The target was a DUF1572 domain-containing protein from an Acidobacteriota bacterium, DUF being the label for a domain of unknown function. The chain shown may be a single domain of it.

Target sequence: MDGPVAGSAALGAAVLEESRRRLVTGFPAQVRDCLARLDDAQVWWRPHEQGNSVGNLVLHVCGSTRHFIGHIVGGSDYRRDRAAEFAERGPRPRPELLSILDETVEEMDRVLRGLDPARLLDVREVPREPAHTVLALVERTSHHWAVHTGQIVYATKALTAGGLGELWMKTMV

The binder was a minibinder of 83 residues, built from helices joined by short loops.

Starting binder sequence: SVSDEDLKELFGLFIYYYQMAENLEERKNLFYWREWLIEKSNLSEEDKKEVREIIEILDNKPELTDEEYDELVKKVEDIVEKR

Co-folded model of the target and the binder:
């Protein structure tokens, strides 16, 4: 009974703890700091008509998380509209975006805490993709947050003329 | 206007995240932000052109050695500091 199953559970618990540290605390705190430094117009500003704003990136990372972690892993009834994430032009006030962010992170935290660390290799069906393990979906979500948080920090620094030195250091850790 | 130190930092972040981007749409978005930053900068038109050429090499040549990559990044930094 022990052996590989017991070792797998310990590894799974370590992976989940590290994932939660980044996904529940680290990245969301950086995104909140960026939103706090921008006014509502800056949040929706885009350098090109075909480009994305900070607001679009926040909606996108939240929509992706609610789909893969909330719905696919956690079993919620969330219906993602990816196109709407990028079509939004505002004005939507920052408190509304912060509320979306907080609700997304709370749901993600709840799902991750509910996972059995010994069962991270369990498989989920993913629309239009090959099936993925729970582990793969968690790791994919961590990577996705890292990339988009970096983009949000980049855009915020550019919009505010680089007044985010301390935030930059946190992002690079 | 963007200070030289901030401009260096932002170009470094852009180069890094462009290579980390998972798909063409993300790369296009990073390109639009980079282009806006270049145009907003106090760089001369000749320096803007040189920066664009160097970054295009960094973006499109995955076969660069670490040394070649670092040298090109350093070259962008030098252009920013020289202006």
């Amino acid at each position: 009974m022990d052996g590989p199953v017991a070792g797998s559970a310990a590894l799974g618990a370590a992976v989940l703890e590290e994932s939660r540290r980044r996904l529940v605390t680290g990245f969301p705190a950086q995104v909140r700091d960026c939103l706090a430094r921008l006014d509502d117009a800056q949040v929706w500003w885009r350098p090109h008509e075909q480009g994305n704003s900070v607001g679009n990136l926040v909606l996108h990372v939240c929509g992706s998380t609610r789909h893969f972690i909330g719905h696919i892993v956690g079993g919620s009834d969330y219906r993602r509209d990816r196109a709407a994430e990028f079509a939004e032009r505002g004005p939507r006030p920052r408190p509304e975006l912060l509320s979306i962010l907080d609700e997304t992170v709370e749901e993600m935290d709840r799902v991750l805490r509910g996972l059995d660390p010994a069962r991270l290799l369990d498989v989920r069906e993913v629309p239009r993709e090959p099936a993925h393990t729970v582990l793969a979906l968690v790791e994919r979500t961590s990577h996705h947050w890292a990339v988009h948080t970096g983009q949000i920090v980049y855009a915020t620094k550019a919009l505010t003329a680089g007044g985010l030195g301390e935030l930059w250091m946190k992002t690079m850790v | 206007s963007v200070s030289d130190e901030d401009l260096k930092e932002l170009f470094g972040l852009f180069i890094y995240y462009y290579q980390m981007a998972e798909n063409l749409e993300e790369r296009k978005n990073l390109f639009y932000w980079r282009e806006w930053l270049i145009e907003k900068s106090n760089l001369s038109e000749e320096d803007k052109k040189e920066v664009r050429e160097i970054i295009e090499i960094l973006d499109n040549k995955p076969e660069l050695t670490d040394e070649e990559y670092d040298e090109l990044v350093k070259k962008v930094e030098d252009i920013v500091e020289k202006r």

The site on the target combined helices and loops. One long helical stretch ran from His143 to Leu159, offering histidines, small residues, the aromatic Tyr154 and the positively charged Lys157. Beside it lay a loop from Trp45 to Ser53, with Pro47, His48, Gln50 and Asn52, and another around Ala161 and Gly162. Arg82 added a second positive charge. The site was therefore mostly greasy, with polar and charged spots around it.

Both the structures and the outcomes described here were computed, not measured in a laboratory. Each variant was compared with the baseline, the best design so far. Only a variant predicted to be better replaced it; otherwise all its swaps were dropped. At the outset, the binder's placement on the target was too uncertain for any contact to be trusted.

The first variant carried leucine 13 to tyrosine in helix 1, glutamate 22 to leucine in the loop after it, and glutamate 25 to phenylalanine in helix 2. With these engineered in, the target was predicted to find the binder a looser partner. Neither design had a reliable placement, so no contacts could be compared. One possible reason is that a greasy ring at 25 was a poor substitute for a negative charge.

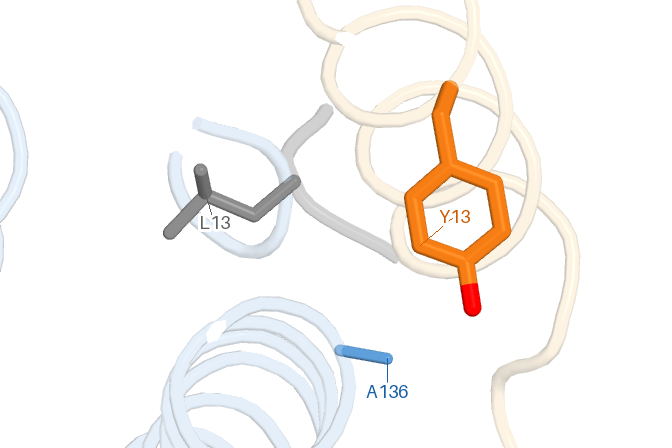
Leucine 13 to tyrosine in close-up, with the old side chain gray, the new one orange and the target's Ala136 blue, the old binder being laid onto the new pose. Only one of the repeated predictions is pictured each time, with dashes for its possible hydrogen bonds; some don't hold up in repeat predictions, and the text doesn't count them.

The second variant paired serine 1 to glutamate, at the start of the chain, with tyrosine 32 to lysine in helix 2. It looked like a worse binder than the baseline, by prediction. The contacts were again unresolved before and after. The lysine replaced an aromatic ring with a flexible charged chain, which may have cost greasy contact.

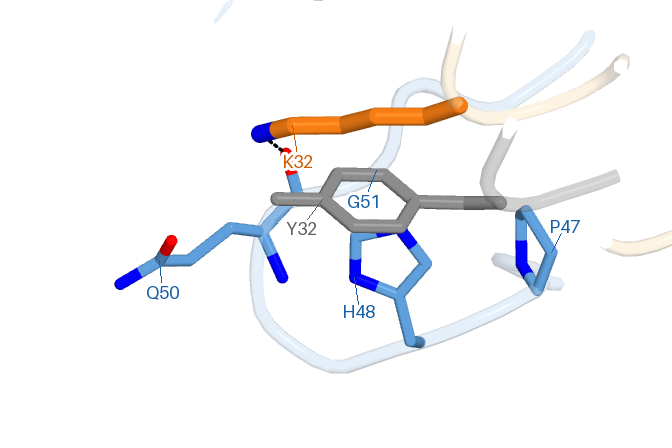
Tyrosine 32 to lysine in close-up, with the target's Pro47, His48, Gln50 and Gly51.

Next came aspartate 6 to asparagine in helix 1, glutamate 22 to glutamine in the loop, and lysine 40 to asparagine in helix 2. For this variant, the predicted strength of binding shrank. All three swaps removed a charge while keeping a polar group. Losing the acid at 6 may have mattered, but with no dependable pose this remained a guess.

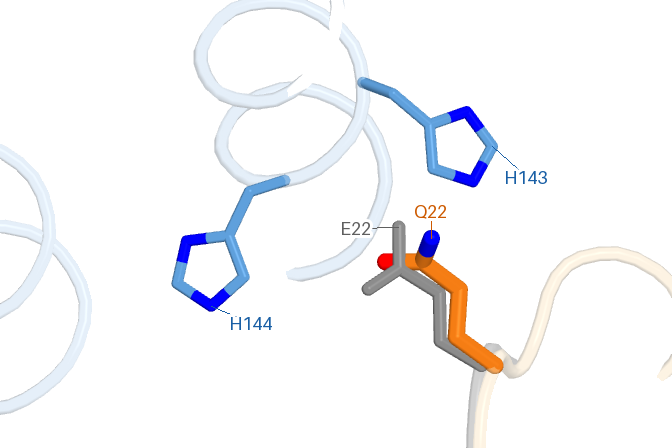
Glutamate 22 to glutamine in close-up, with the target's His143 and His144.

Another variant changed two helix 1 residues, leucine 10 to alanine and tyrosine 17 to histidine. Target binding was predicted to be diminished. No contact could be assigned to either position in either design. Both swaps trimmed greasy surface, a plausible reason on a largely greasy site.

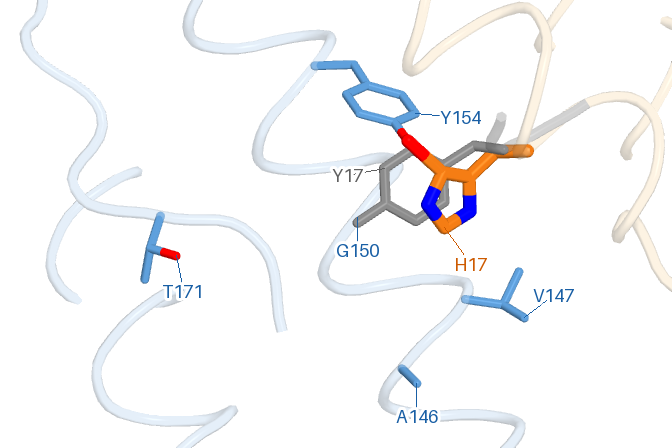
Tyrosine 17 to histidine in close-up, with the target's Ala146, Val147, Gly150, Tyr154 and Thr171.

The following variant joined leucine 13 to aspartate in helix 1 with tryptophan 36 to isoleucine in helix 2. With both engineered in, the target was expected to find the binder a looser partner. The poses were too uncertain to show what either residue touched. Isoleucine is greasy but much smaller than tryptophan and has no ring, so lost aromatic surface may have contributed.

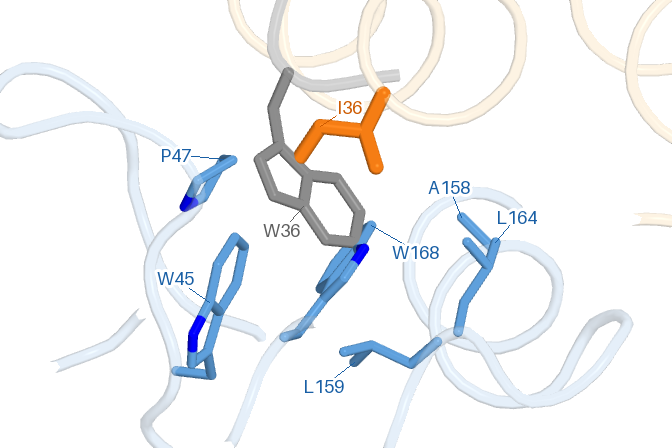
Tryptophan 36 to isoleucine in close-up, with the target's Trp45, Pro47, Ala158, Leu159, Leu164 and Trp168.

Then leucine 13 to valine and phenylalanine 14 to methionine, both in helix 1, were combined with glutamate 26 to glutamine in helix 2. The variant looked like a worse binder than the baseline in the computed ranking. No before-and-after contacts were available. The swaps were mild in size, but methionine lacked the ring of phenylalanine, and that may have counted.

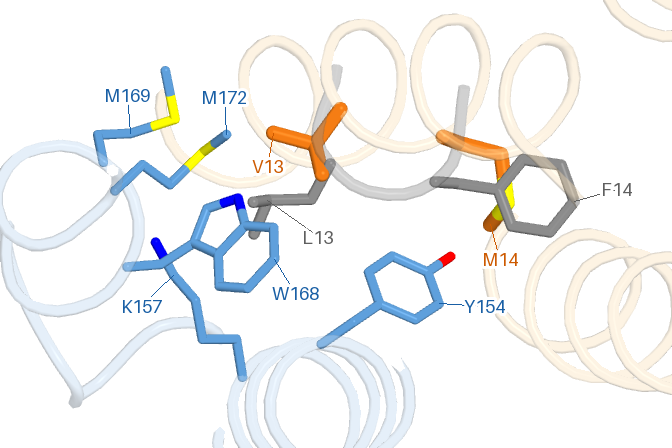
Leucine 13 to valine and phenylalanine 14 to methionine in close-up, with the target's Tyr154, Lys157, Trp168, Met169 and Met172.

Two helix 2 aromatics were changed next: tyrosine 32 to glutamine and tryptophan 36 to valine. The predicted strength of binding shrank for this variant. The interface was still unresolved on both sides of the comparison. Losing two rings at once probably reduced the greasy surface on offer, though the pair could not be separated.

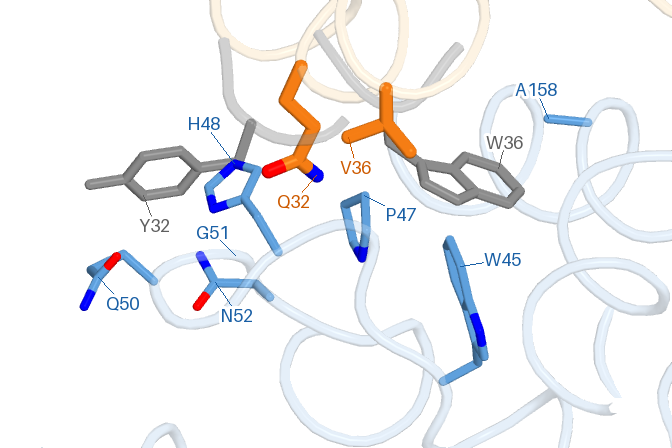
Tyrosine 32 to glutamine and tryptophan 36 to valine in close-up, with the target's Trp45, Pro47, His48, Gln50, Gly51, Asn52 and Ala158.

A further variant placed arginine at two positions: phenylalanine 14 to arginine in helix 1 and glutamate 25 to arginine in helix 2. Its target binding was predicted to be diminished. No trustworthy contacts existed for either residue, old or new. One swap put charge where a greasy ring had been and the other reversed a charge; either could have hurt.

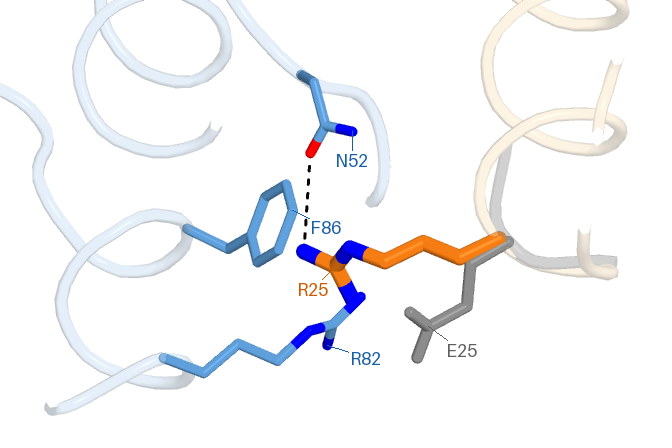
Glutamate 25 to arginine in close-up, with the target's Asn52, Arg82 and Phe86.

The next variant had aspartate 6 to glutamate in helix 1 and arginine 34 to methionine in helix 2. With these engineered in, the target was predicted to find the binder a far tighter partner. Contacts could now be read: Glu6 lay against Ala161, and the backbone of residue 34 hydrogen-bonded to Tyr154. Glutamate kept the acid on a longer chain, which may have helped it reach the target, but neither swap was tested alone. Both were carried forward into the new baseline.

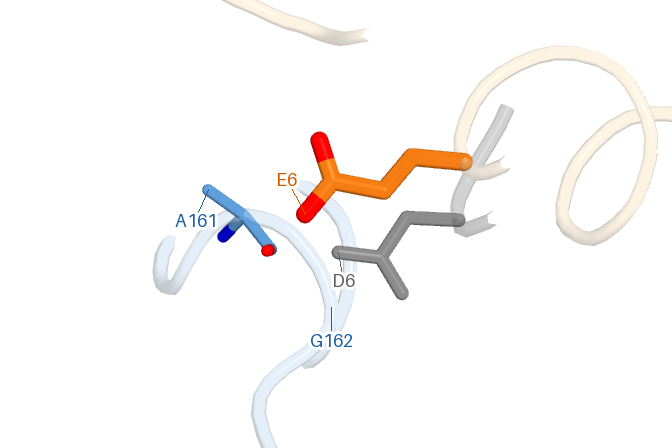
Aspartate 6 to glutamate in close-up, with the target's Ala161 and Gly162.

On that baseline, glutamate 22 to aspartate and asparagine 23 to alanine in the loop were joined by tyrosine 32 to valine in helix 2. The variant looked like a far worse binder than the baseline, as modelled. Asp22 kept its predecessor's hydrogen bond to His143, and residue 23 had no lasting contact either way. Tyr32 had rested on His48, Gln50 and Gly51, whereas Val32 met only Pro47 and Gly51. The smaller, ringless side chain was a likely contributor.

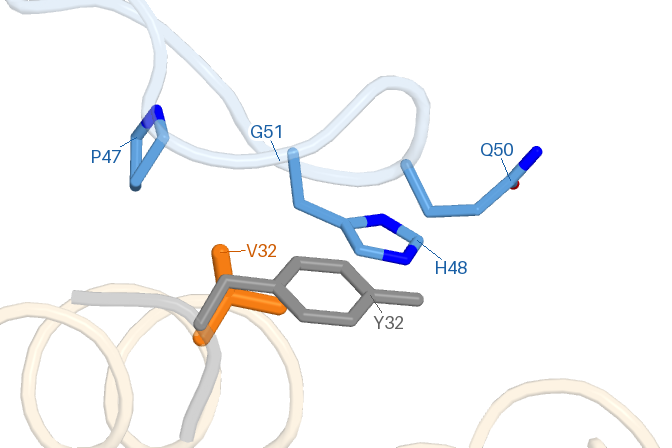
Tyrosine 32 to valine in close-up, with the target's Pro47, His48, Gln50 and Gly51.

Three helix 2 residues changed next: leucine 30 to phenylalanine, tyrosine 32 to tryptophan, and leucine 37 to tyrosine. The predicted strength of binding shrank greatly. Trp32 and Tyr37 kept the contacts of the residues they replaced, and Phe30 spread over Gly150, Gln151 and Tyr154. However, the backbone hydrogen bond from residue 30 to Tyr154 was gone, as was a salt bridge from the binder's Glu25 to Arg82. The added bulk may have shifted the helix.

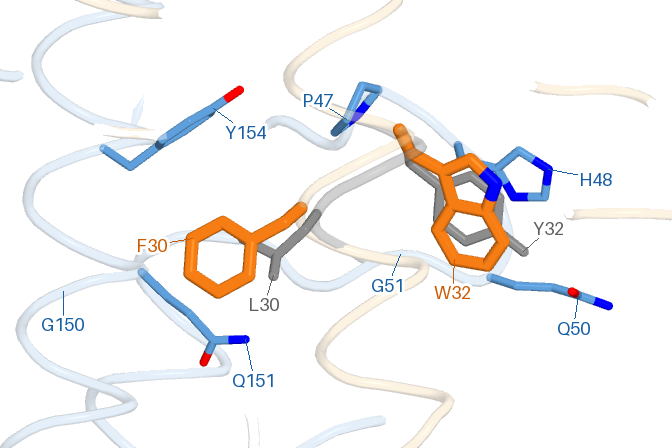
Leucine 30 to phenylalanine and tyrosine 32 to tryptophan in close-up, with the target's Pro47, His48, Gln50, Gly51, Gly150, Gln151 and Tyr154.

Another variant held phenylalanine 14 to isoleucine in helix 1, with asparagine 29 to glutamine and tyrosine 32 to tryptophan in helix 2. Target binding was predicted to be diminished. Ile14 still met Tyr154, Gln29 hydrogen-bonded to the backbone of Gln50 as well as Asn52, and Trp32 added Pro47 to its neighbors. Contacts from the binder's Leu10, Tyr16 and Met20 disappeared, but the edited positions themselves did not explain the result.

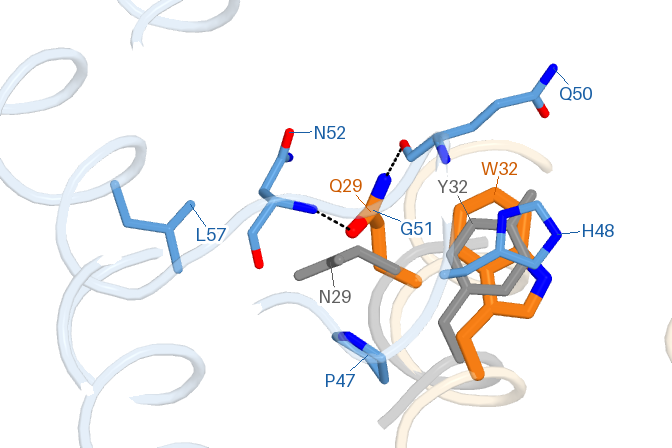
Asparagine 29 to glutamine and tyrosine 32 to tryptophan in close-up, with the target's Pro47, His48, Gln50, Gly51, Asn52 and Leu57.

Phenylalanine 14 to methionine in helix 1 then came with asparagine 29 to lysine in helix 2. With both engineered in, the target was predicted to find the binder a looser partner. Met14 stayed against Tyr154. Asn29 had hydrogen-bonded to the backbone of Asn52; Lys29 touched Gly51 and Asn52 without that bond. Its loss may have contributed, even though the binder's Trp33 gained a hydrogen bond to Asn52.

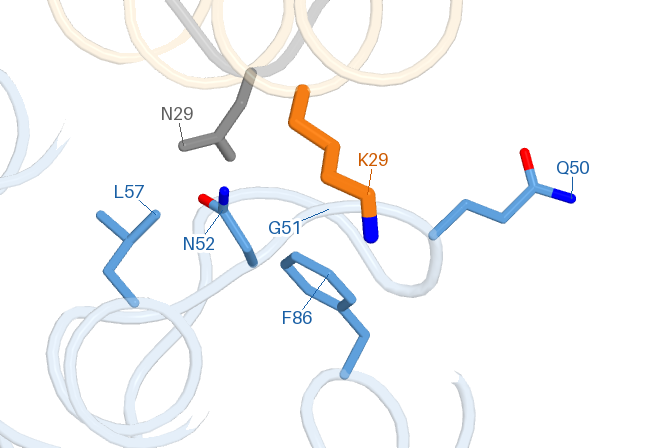
Asparagine 29 to lysine in close-up, with the target's Gln50, Gly51, Asn52, Leu57 and Phe86.

The next variant contained glutamate 22 to arginine in the loop and glutamate 39 to lysine in helix 2. It looked like a better binder than the baseline, by prediction. Glu22 had touched and hydrogen-bonded to His143. Arg22 rested on His143 and Val147 and hydrogen-bonded to His148 instead, perhaps because its longer chain reached further. Residue 39 had no lasting contact before or after, so its share was unknown. Both swaps joined the baseline.

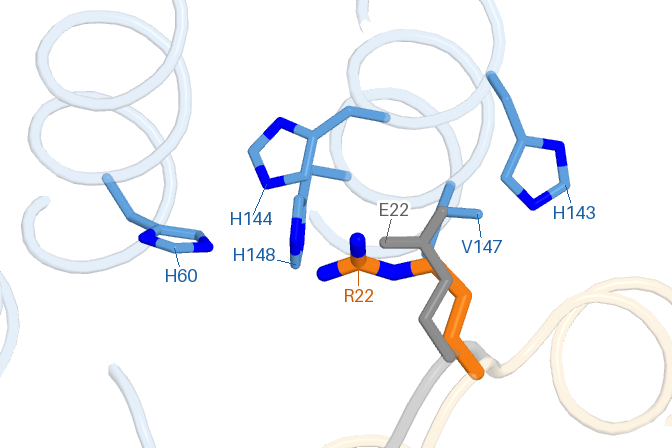
Glutamate 22 to arginine in close-up, with the target's His60, His143, His144, Val147 and His148.

Glutamate 6 to valine in helix 1 and leucine 37 to methionine in helix 2 followed. For this variant, the predicted strength of binding shrank greatly. Val6 still touched Ala161 but lost the hydrogen bond Glu6 had made to the backbone of Gly162. Met37 kept its contact with Ala158. A greasy side chain could not replace the acid's polar bond, a likely part of the loss.

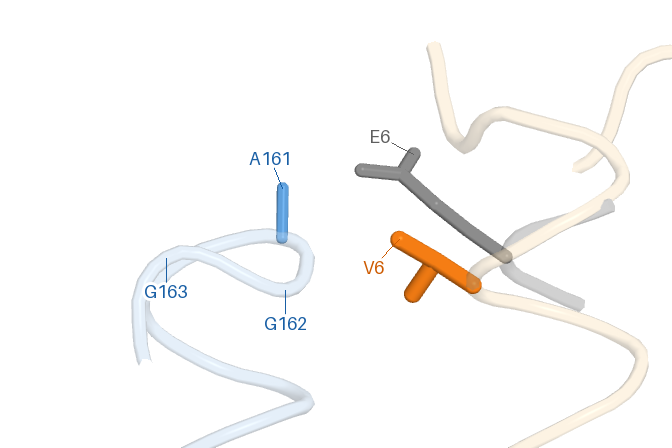
Glutamate 6 to valine in close-up, with the target's Ala161, Gly162 and Gly163.

Then two helix 1 residues became phenylalanine: tyrosine 17 to phenylalanine and methionine 20 to phenylalanine. Target binding was predicted to be greatly diminished. Phe17 kept Tyr17's contacts with Gly150 and Tyr154. Met20 had lain against Ala146 and Val147, but Phe20 held no lasting contact. The stiffer ring may have fitted poorly there. Backbone hydrogen bonds from residues 30 and 34 to Tyr154 also vanished.

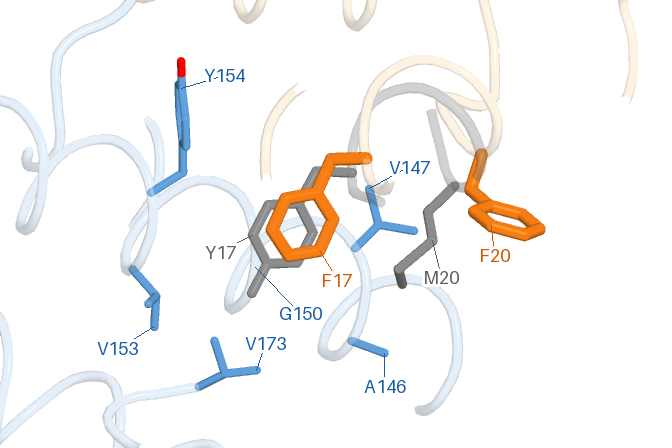
Tyrosine 17 to phenylalanine and methionine 20 to phenylalanine in close-up, with the target's Ala146, Val147, Gly150, Val153, Tyr154 and Val173.

Three helix 2 swaps came next: glutamate 26 to aspartate, leucine 30 to arginine, and tryptophan 33 to arginine. With these engineered in, the target was predicted to find the binder a far looser partner. Glu26 had hydrogen-bonded to His148, Leu30 had met Tyr154, and Trp33 had covered Trp45, Pro47, Tyr154, Ala155, Ala158 and Leu159. In the variant, the placement itself became unreliable. Putting two positive charges in greasy surroundings was a probable cause.

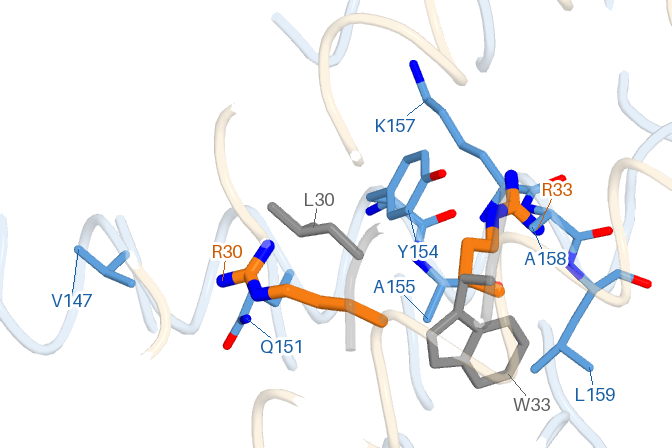
Leucine 30 to arginine and tryptophan 33 to arginine in close-up, with the variant laid onto the earlier design's pose and the target's Val147, Gln151, Tyr154, Ala155, Lys157, Ala158 and Leu159.

The next variant combined leucine 13 to glutamate in helix 1 with leucine 24 to aspartate and glutamate 35 to leucine in helix 2. It looked like a far better binder than the baseline, as computed. Leu13 had only touched Lys157; Glu13 formed a salt bridge with it and also met Tyr154. That pairing of opposite charges probably helped. Residues 24 and 35 had no lasting contacts before or after, so any effect of theirs was not visible at the interface. All three swaps were carried forward.

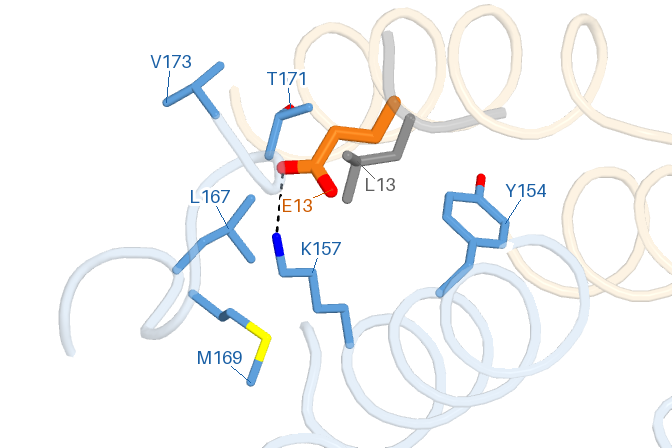
Leucine 13 to glutamate in close-up, with the target's Tyr154, Lys157, Leu167, Met169, Thr171 and Val173.

That variant was the overall best, predicted to be far better than the starting design and placed confidently on the target. It held seven swaps: glutamate at 6 and 13, arginine at 22, aspartate at 24, methionine at 34, leucine at 35 and lysine at 39.

Final binder sequence: SVSDEELKELFGEFIYYYQMARNDEERKNLFYWMLWLIKKSNLSEEDKKEVREIIEILDNKPELTDEEYDELVKKVEDIVEKR

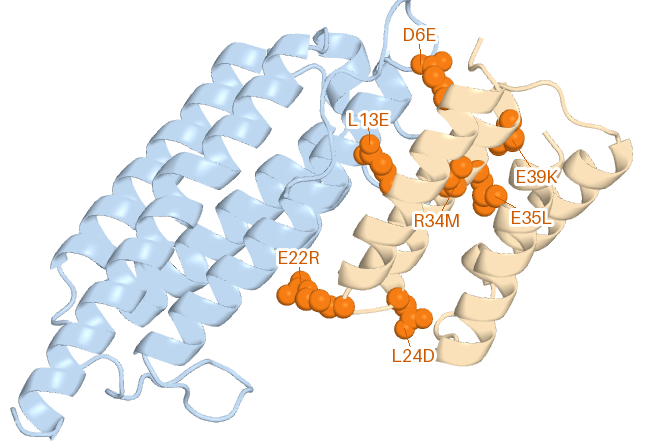
The whole final complex, with the target pale blue, the binder pale orange, and the side chains that differ from the start shown as orange spheres.

What did this target want from a binder? Above all, the predictions favored a greasy, aromatic face on helix 2. Trp33 and Trp36 covered Trp45, Pro47, Ala158 and Leu159, while Leu30 and Leu37 met Tyr154. Every variant that altered one of these four was predicted to be worse, whether the replacement was smaller, larger or charged, though always alongside other swaps. Tyr32, against His48, Gln50 and Gly51, was also best left alone: lysine, glutamine, valine and even tryptophan all appeared in weaker variants.

Helix 1 supplied a second greasy strip, with Leu10, Phe14 and Tyr17 near Tyr154 and Met20 on Ala146. No replacement tried at these positions appeared in a better variant.

Around the greasy core, the predictions favored well-placed polar groups. An acid suited position 6, where glutamate hydrogen-bonded to the backbone of Gly162; asparagine and valine there came in worse variants. Glutamate at 13 paired with Lys157, yet aspartate at 13 had appeared in a worse variant, tested before the pose was clear and beside the loss of Trp36. Glu25 paired with Arg82, and neither phenylalanine nor arginine there was in a better variant. Asn29 bonded to the backbone of Asn52, and neither glutamine nor lysine improved on it in company. At position 22, near the histidines, arginine was in a better variant, while leucine, glutamine and aspartate were in worse ones.

The predictions therefore favored keeping the aromatic and greasy core intact, avoiding charge within it, and placing acids opposite Lys157 and Arg82. Because every variant carried at least two swaps, these lessons describe positions more safely than they assign credit to any single change.